A tryptophan, flanked by a histidine and an arginine, sits in a loop on the face of the target studied here, a thioredoxin family protein from Bacteroidota. The binder was a 118-residue nanobody, numbered sequentially rather than by an antibody scheme. All structures and effects on binding were computed, and none was measured.

Target sequence: MKWIELKEAGQLEAINKASSEKAQIIFKHSTQCNISADAMDEMNKMDAEAWYLDLLAHRDISNLIAEQYQIRHQSPQVLVIKNNEVVYHESHWRIKAEVIKEASAS

Starting nanobody: QVKLEESGGGLVQAGGSLRLSCAASGSVDSIDYYGWFRQAPGKEREFVADIDVEDGRPYYADSVKGRFTIYRDNYKNTVYLQMNSLKPEDTAVYYCNAEDDEDDYEYWGQGTQVTVSS

This is the structural model for those sequences.
Amino acid sequence: MKWIELKEAGQLEAINKASSEKAQIIFKHSTQCNISADAMDEMNKMDAEAWYLDLLAHRDISNLIAEQYQIRHQSPQVLVIKNNEVVYHESHWRIKAEVIKEASAS
Amino acid sequence: QVKLEESGGGLVQAGGSLRLSCAASGSVDSIDYYGWFRQAPGKEREFVADIDVEDGRPYYADSVKGRFTIYRDNYKNTVYLQMNSLKPEDTAVYYCNAEDDEDDYEYWGQGTQVTVSS
């Protein structure tokens, strides 16, 4: 897994634009939460690239994601975006690498 | 500021049933998920089931699917785990869990012992 830090609101526009060519993965993570650590271990089973959102540092970006895509915030949470739309999202112990991989396929 | 109190554990024969309860108190309005985990002696804690507070949809570990049912009573702030067709392998301390996704906090109860005899 290759993690790219999502730390500026302007990156959401870049993510949406890139999603027209290649599925984009956003992962919301909190270092205060064991569930987030387990979810990150599951994500690390993939050979893929994903955006890492530190929820403790960037709550504002998390709020923008929830508003922009109309998907309730959850922690941890994964979102898969194609053509400016979330085609898959999941949270907590329900996050599975194989399902994310399938949702990311063109 | 959320307290979880489990009850309903005990000794039961294989094939029997138990219902676990988890009473939640305190700042419960912010809780997004309730779950059940279990831990047998000498083993790692294992996910059993959870329930999404908003849409009420349950999720189960494969080992309990079809035998266990998680559900909640919004009025009482109580989460239940109905355990049917119990096996000796289900013997463990069962822990209630709650997560507040807005504040990224998780809460745990003290656990209730379930013992399934052959």
């Amino acid at each position: 897994m290759k993690w790219i830090e999502l730390k500026e609101a302007g990156q959401l526009e870049a993510i949406n634009k890139a999603s027209s060519e290649k599925a984009q993965i956003i992962f919301k993570h909190s270092t205060q939460c064991n569930i987030s650590a387990d979810a990150m271990d599951e994500m690390n089973k993939m050979d893929a690239e994903a955006w890492y959102l530190d929820l403790l540092a960037h709550r504002d970006i998390s709020n923008l994601i929830a508003e922009q895509y109309q998907i309730r915030h959850q922690s941890p949470q994964v979102l898969v975006i194609k053509n400016n739309e979330v085609v898959y999202h999941e949270s907590h112990w329900r996050i599975k690498a194989e399902v994310i991989k399938e949702a990311s396929a063109s | 500021q959320v307290k979880l109190e489990e009850s309903g554990g005990g000794l039961v024969q294989a094939g029997g049933s138990l219902r676990l309860s988890c009473a939640a108190s305190g700042s419960v309005d912010s809780i997004d998920y309730y779950g059940w985990f279990r831990q047998a002696p000498g083993k790692e804690r294992e996910f059993v089931a959870d329930i999404d507070v908003e849409d009420g949809r349950p999720y189960y570990a494969d080992s309990v699917k079809g035998r266990f049912t998680i559900y909640r009573d919004n009025y009482k702030n109580t989460v239940y785990l109905q355990m049917n067709s119990l096996k000796p392998e289900d013997t463990a301390v069962y822990y209630c869990n709650a997560e507040d996704d807005e504040d990224d906090y998780e809460y745990w109860g003290q656990g209730t012992q379930v013992t399934v005899s052959s």

At the start, the nanobody's framework residues F37 and F47 lay against that tryptophan, target W93. In CDR2, D50 paired with target R94, and D52 and E54 with target R72. CDR3 reached target N34, I35 and the H73–S75 loop, with its D104 paired to target R59. Each round mutated the reference, the best nanobody up to that point.

In the first round, D50G+D52N+D103I+D104S likely disfavored complex formation. The mutations removed the carboxylates that had met target R94, R72 and R59, along with a peripheral one near target Q32. The variant could not be placed reliably, so lost charge pairing was only a plausible explanation.

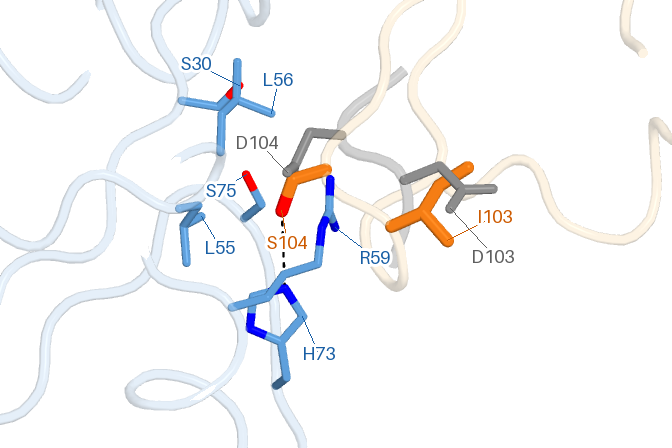
D104S and D103I near target S30, L55, R59 and S75, with old side chains gray, new ones orange and target residues blue. Dashes in these pictures mark polar contacts in a single prediction; the text goes by what most predictions agree on, which may be fewer bonds.

The predicted effect of E54I+E99I on binding was strongly favorable, and this variant became the reference. I54 gave up the salt bridge to target R72 but still rested against it. In CDR3, I99 touched target I35 and H92, as the glutamate had. A hydrocarbon probably suited that partly nonpolar pocket better than an unpaired charge, although neither mutation was tested alone.

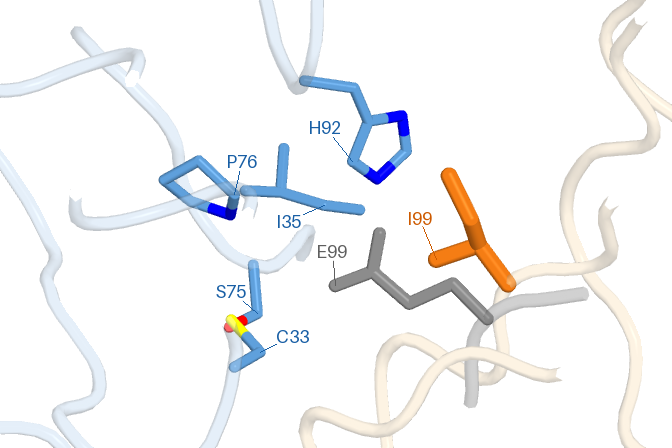
E99I among target C33, I35, S75, P76 and H92.

The model suggested that D32E+Y33N+D101F+D104P left affinity lower than before. In CDR1, E32 gained hydrogen bonds to target S75 and H92, while N33 lost the tyrosine's bonds to target Q74 and S91. F101 and P104 only grazed the target, and the salt bridge to its R59 disappeared. The new bonds apparently did not compensate.

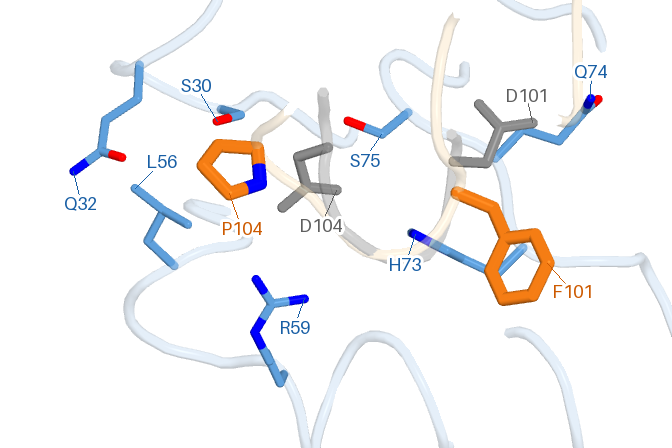
D104P and D101F beside target S30, R59, H73, Q74 and S75.

Applied to the reference, D52N was predicted to disfavor binding. The nearly same-sized but neutral amide lost the salt bridge to target R72, and binder I54 lost contact with that arginine too. Although binder D32 took up the pairing, this single mutation argued for a negative charge at position 52.

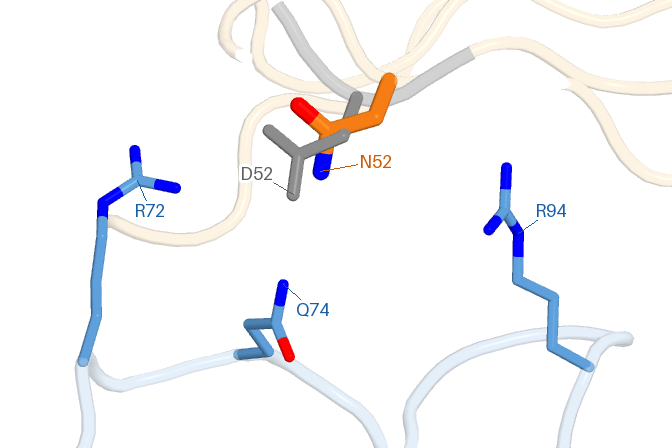
D52N with target R72, Q74 and R94.

The Y59E+E106Y variant was modelled as a worse binder than the reference. Binder E59 stayed against target R94 without forming a salt bridge. Y106 added contact with target C33 and exchanged a hydrogen bond to the target backbone at N34 for one at S75. These contacts did not clearly explain the decline.

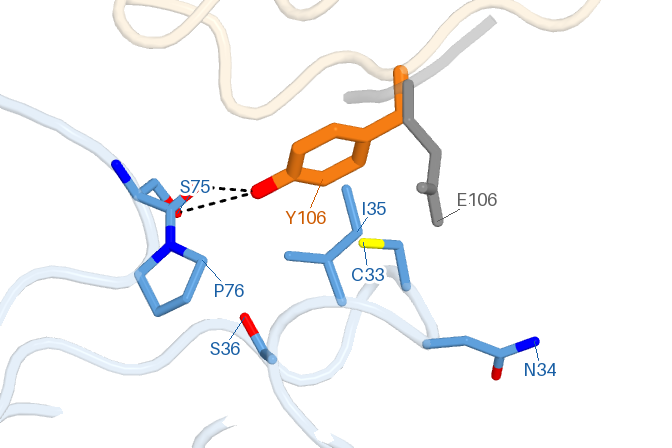
E106Y near target C33, N34, I35 and S75.

Variant I54G+I99E+D104N showed a large loss in predicted affinity, and its placement was uncertain. It removed the side chain lying on target R72, returned a charge beside target I35 and neutralized the partner of target R59. Any of these could have contributed.

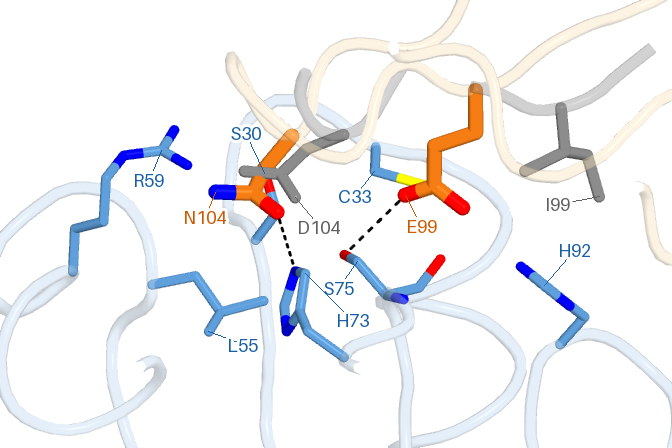
D104N and I99E with target C33, L55, R59, S75 and H92.

D101S likely favored complex formation and was carried forward. Serine kept the backbone hydrogen bond to target H73 but shed the aspartate's contacts with target Q74, S75 and H92. Elsewhere, binder Y33 and F37 settled against target I35, and D52 bonded to target Q74. Burying the carboxylate may have cost more than its hydrogen bonds repaid.

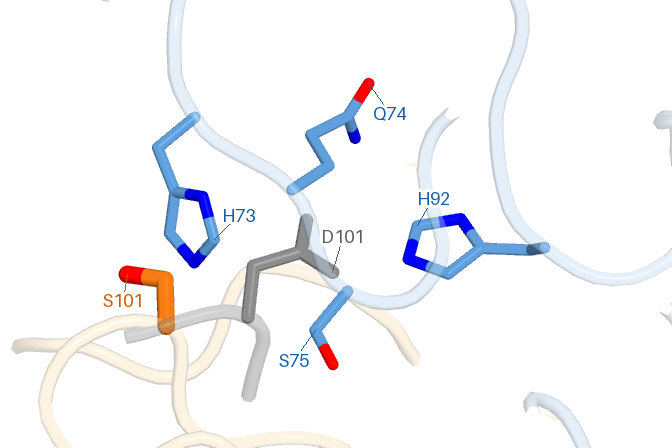
D101S beside target H73, Q74, S75 and H92.

The computed effect of D55T+S101Y+E106D was favorable, making it the next reference. T55 and Y101 touched the target only lightly. The shorter D106 kept the backbone pairing with target Q32, gave up contact with target I35 and added a hydrogen bond to the target N34 side chain. That bond may have helped, but its share could not be separated.

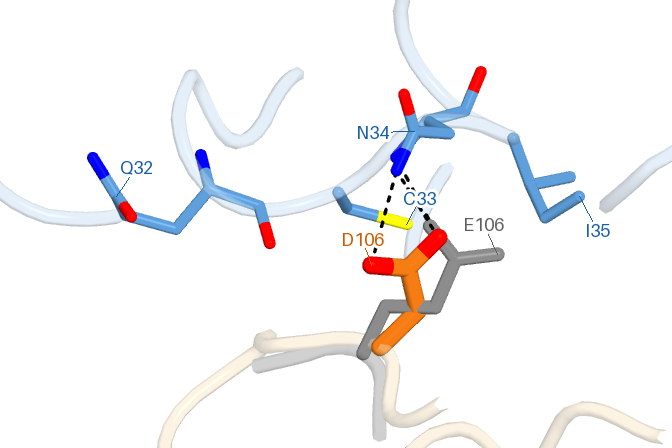
E106D against target Q32, C33, N34 and I35.

According to the model, Y33S+I51L+D103Q+D104S left affinity far lower than before. S33 still touched target H92, and L51 remained marginal. Q103 lost a backbone hydrogen bond to target R59, while S104 lost both the salt bridge to that arginine and a bond to target H73. A loosened CDR3 was the likeliest explanation.

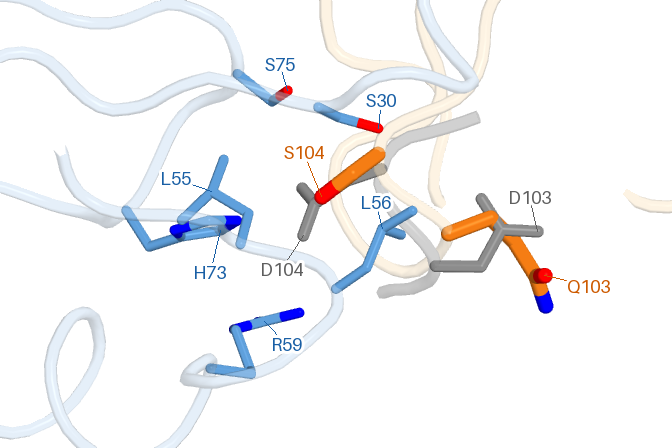
D104S and D103Q near target S30, L55, R59, H73 and S75.

Y33Q+N97Y+D104H+D106W was expected to disfavor binding strongly. It took the aromatic ring off target H92 and put bulky rings near target I35, R59 and N34, two of them in place of well-connected aspartates. No dependable complex emerged, so crowding and lost polar contacts remained conjectures.

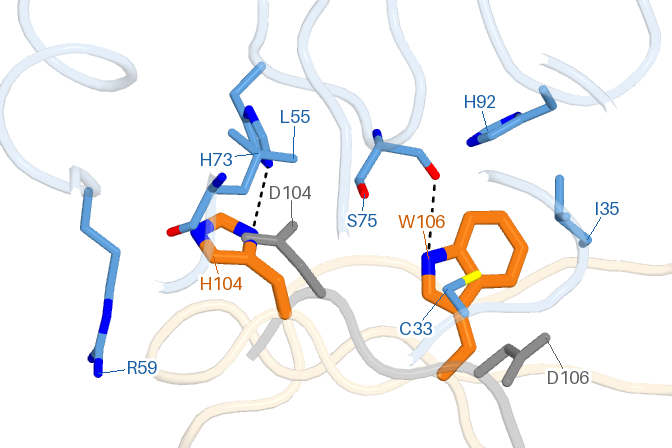
D104H and D106W with target C33, I35, R59, H73 and S75.

The Y33F variant was a worse predicted binder than the reference. The ring remained on target H92 and also reached target R94, but binder D106 lost its backbone pairing with target Q32. The hydroxyl had made no steady hydrogen bond in the reference, so its value was not obvious, though the result hinted at a preference for some polarity here.

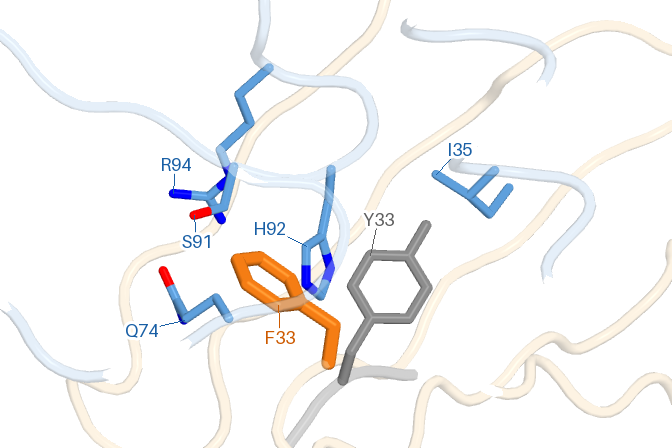
Y33F near target Q74, S91, H92 and R94.

D32G+D103R brought a large computed loss in affinity. G32 gave up a salt bridge to target R72. R103 lost the backbone hydrogen bond to target R59 and brought a positive charge near it, which may have been repulsive.

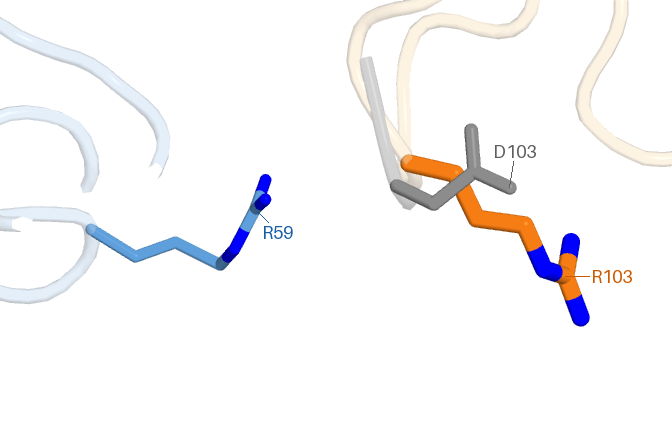
D103R beside target R59.

D32G+Y33D+Y34V+P58E likely favored complex formation, and all four mutations were retained. G32, V34 and E58 made no lasting target contact. D33 stayed against target H92 and added a salt bridge to target R94, while binder D50 gained hydrogen bonds to target H92 and the W93 backbone. This polar network plausibly explained the gain. D32G was evidently tolerable here, which cast further suspicion on D103R in the preceding round.

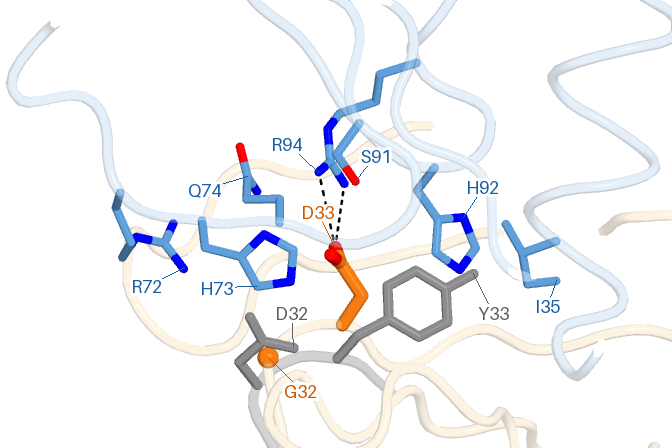
Y33D and D32G with target R72, Q74, H92 and R94.

The modelled effect of Y59W+N97D+E102F+Y105W was detrimental. Despite their size, the tryptophans covered less of the site than the tyrosines had: W59 lost target W93, and W105 lost target L56. D97 and F102 gained hydrogen bonds to target H92 and R59 respectively, but binder W108 left target N34. Poorer packing seemed to outweigh the new bonds.

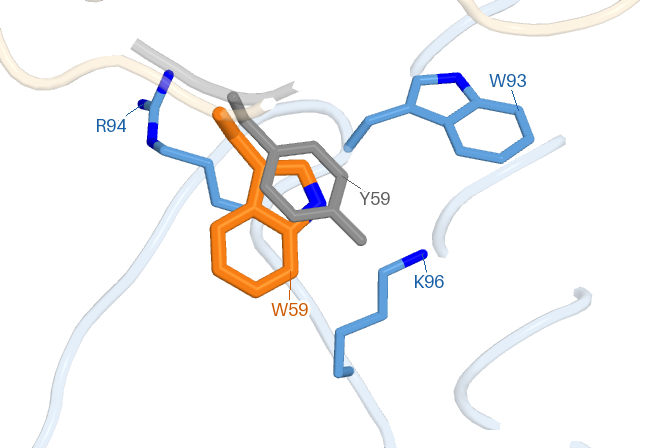
Y59W against target W93, R94 and K96.

The model indicated that Y101N+D106V left affinity much lower. In this reference, Y101 lay along target H73–S75 and hydrogen-bonded to H73 and Q74, whereas asparagine merely brushed the loop. V106 touched target I35 but abandoned the hydrogen bonds to the target Q32 and N34 backbone. Two CDR3 anchors thus appeared to weaken together.

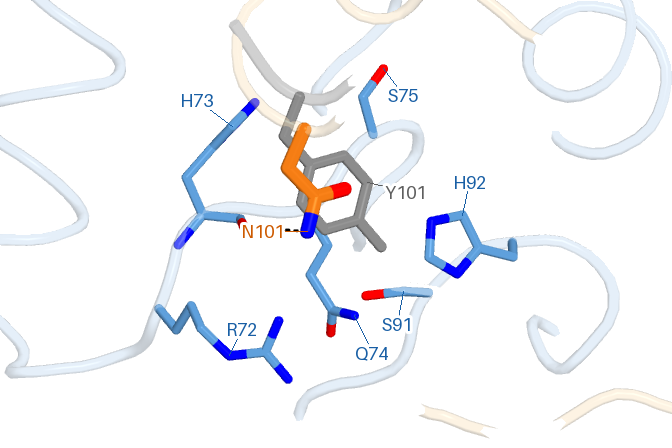
Y101N near target R72, H73, Q74 and S75.

Applied to the reference, I54Y+N97M+D106N strongly disfavored predicted binding. Local changes were modest: Y54 still lay on target R72, M97 eased away from target I35, and N106 kept its hydrogen bonds but packed less against target N34. Farther off, the binder lost the links from D33 to target R94, F37 to target W93 and D50 to target H92, suggesting a wider shift.

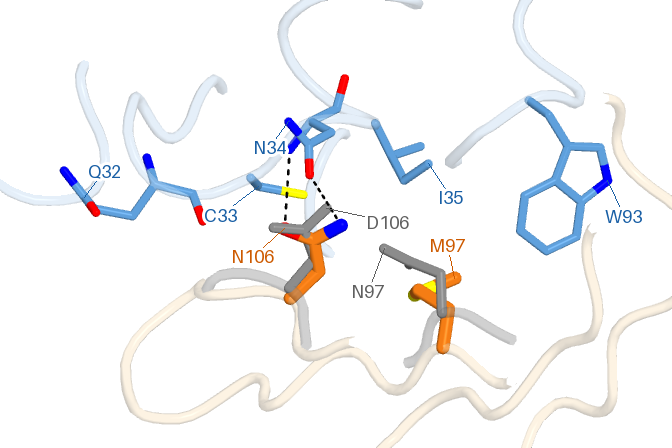
D106N and N97M with target Q32, C33, N34 and I35.

The D33F+D50Y+Y59W variant was computed to be a far worse binder. F33 and Y50 both touched target H92, and Y50 hydrogen-bonded to it and to target R94, but the salt bridges to R94 were gone. W59 lost target W93 and K96. Aromatic bulk was apparently a poor substitute for charge around this arginine.

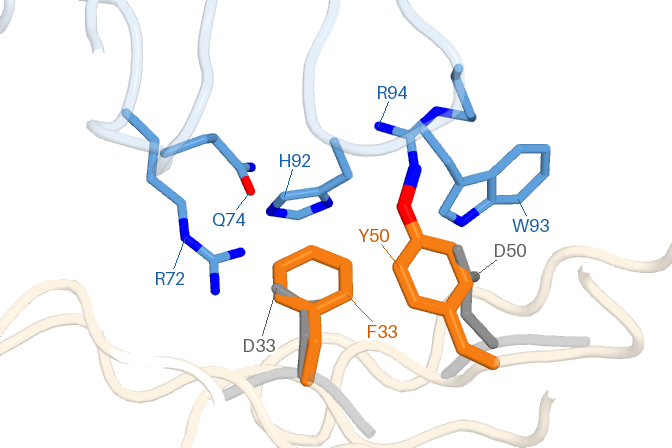
D50Y and D33F near target H92, W93 and R94, with the old binder laid onto the new pose.

D33T+G35N+R57G+D104N produced a large loss in predicted affinity. T33 and N104 made hydrogen bonds but no salt bridges to target R94 and R59. G57 relieved a like-charge approach to target R94 and bonded to it through the backbone, at the cost of a salt bridge to target E90. Binder N35 made little contact, and D50 lost its hold on target H92 and W93. Lost charge pairing again offered a reasonable explanation.

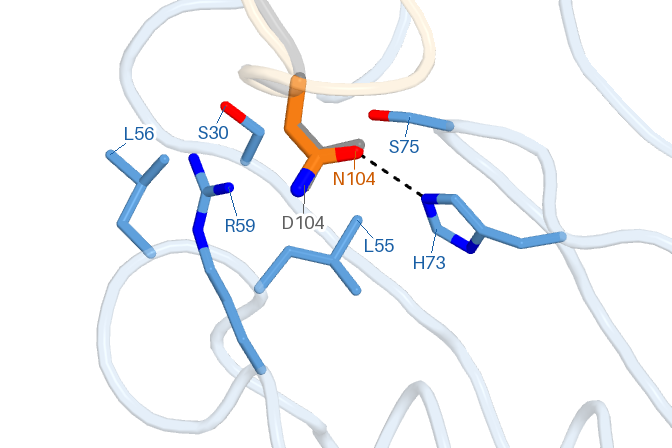
D104N among target S30, L55, R59, H73 and S75.

The best design overall came from the thirteenth round. It carried D32G+Y33D+Y34V+E54I+D55T+P58E+E99I+D101Y+E106D, had a confidently modelled interface and was predicted to bind far better than the starting nanobody.

Final nanobody: QVKLEESGGGLVQAGGSLRLSCAASGSVDSIGDVGWFRQAPGKEREFVADIDVITGREYYADSVKGRFTIYRDNYKNTVYLQMNSLKPEDTAVYYCNAIDYEDDYDYWGQGTQVTVSS

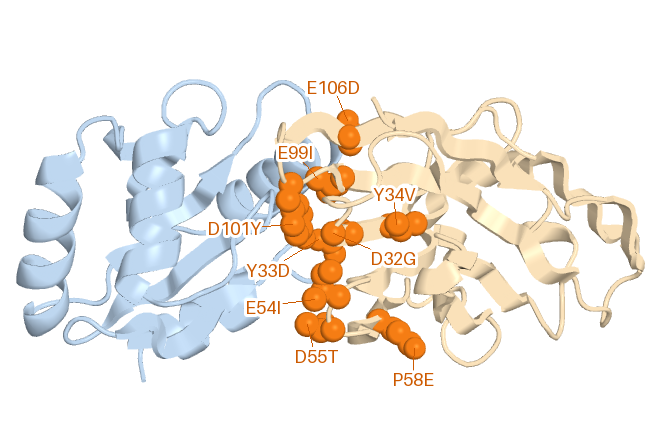
The final complex, with the target pale blue, the binder pale orange and side chains differing from the start as orange spheres.

Taken together, the predictions favored carboxylates facing the target's arginines: binder D33 and D50 at R94, D52 at R72, and D104 at R59. Only the charge at position 52 was tested alone, but every variant that replaced D104 fared worse. The best design also placed isoleucines at binder positions 54 and 99, against target R72 and I35, and binder F37, F47 and Y59 around target W93. At binder position 101, serine was preferred to aspartate, and tyrosine later lay well along target H73–S75. Aspartate at 106 suited target Q32–N34.

The changes to avoid, mostly judged in combination, were neutralizing the paired aspartates, returning acid to binder positions 99 or 101, placing a positive charge near target R59, and introducing bulkier rings at binder positions 50, 59 or 106.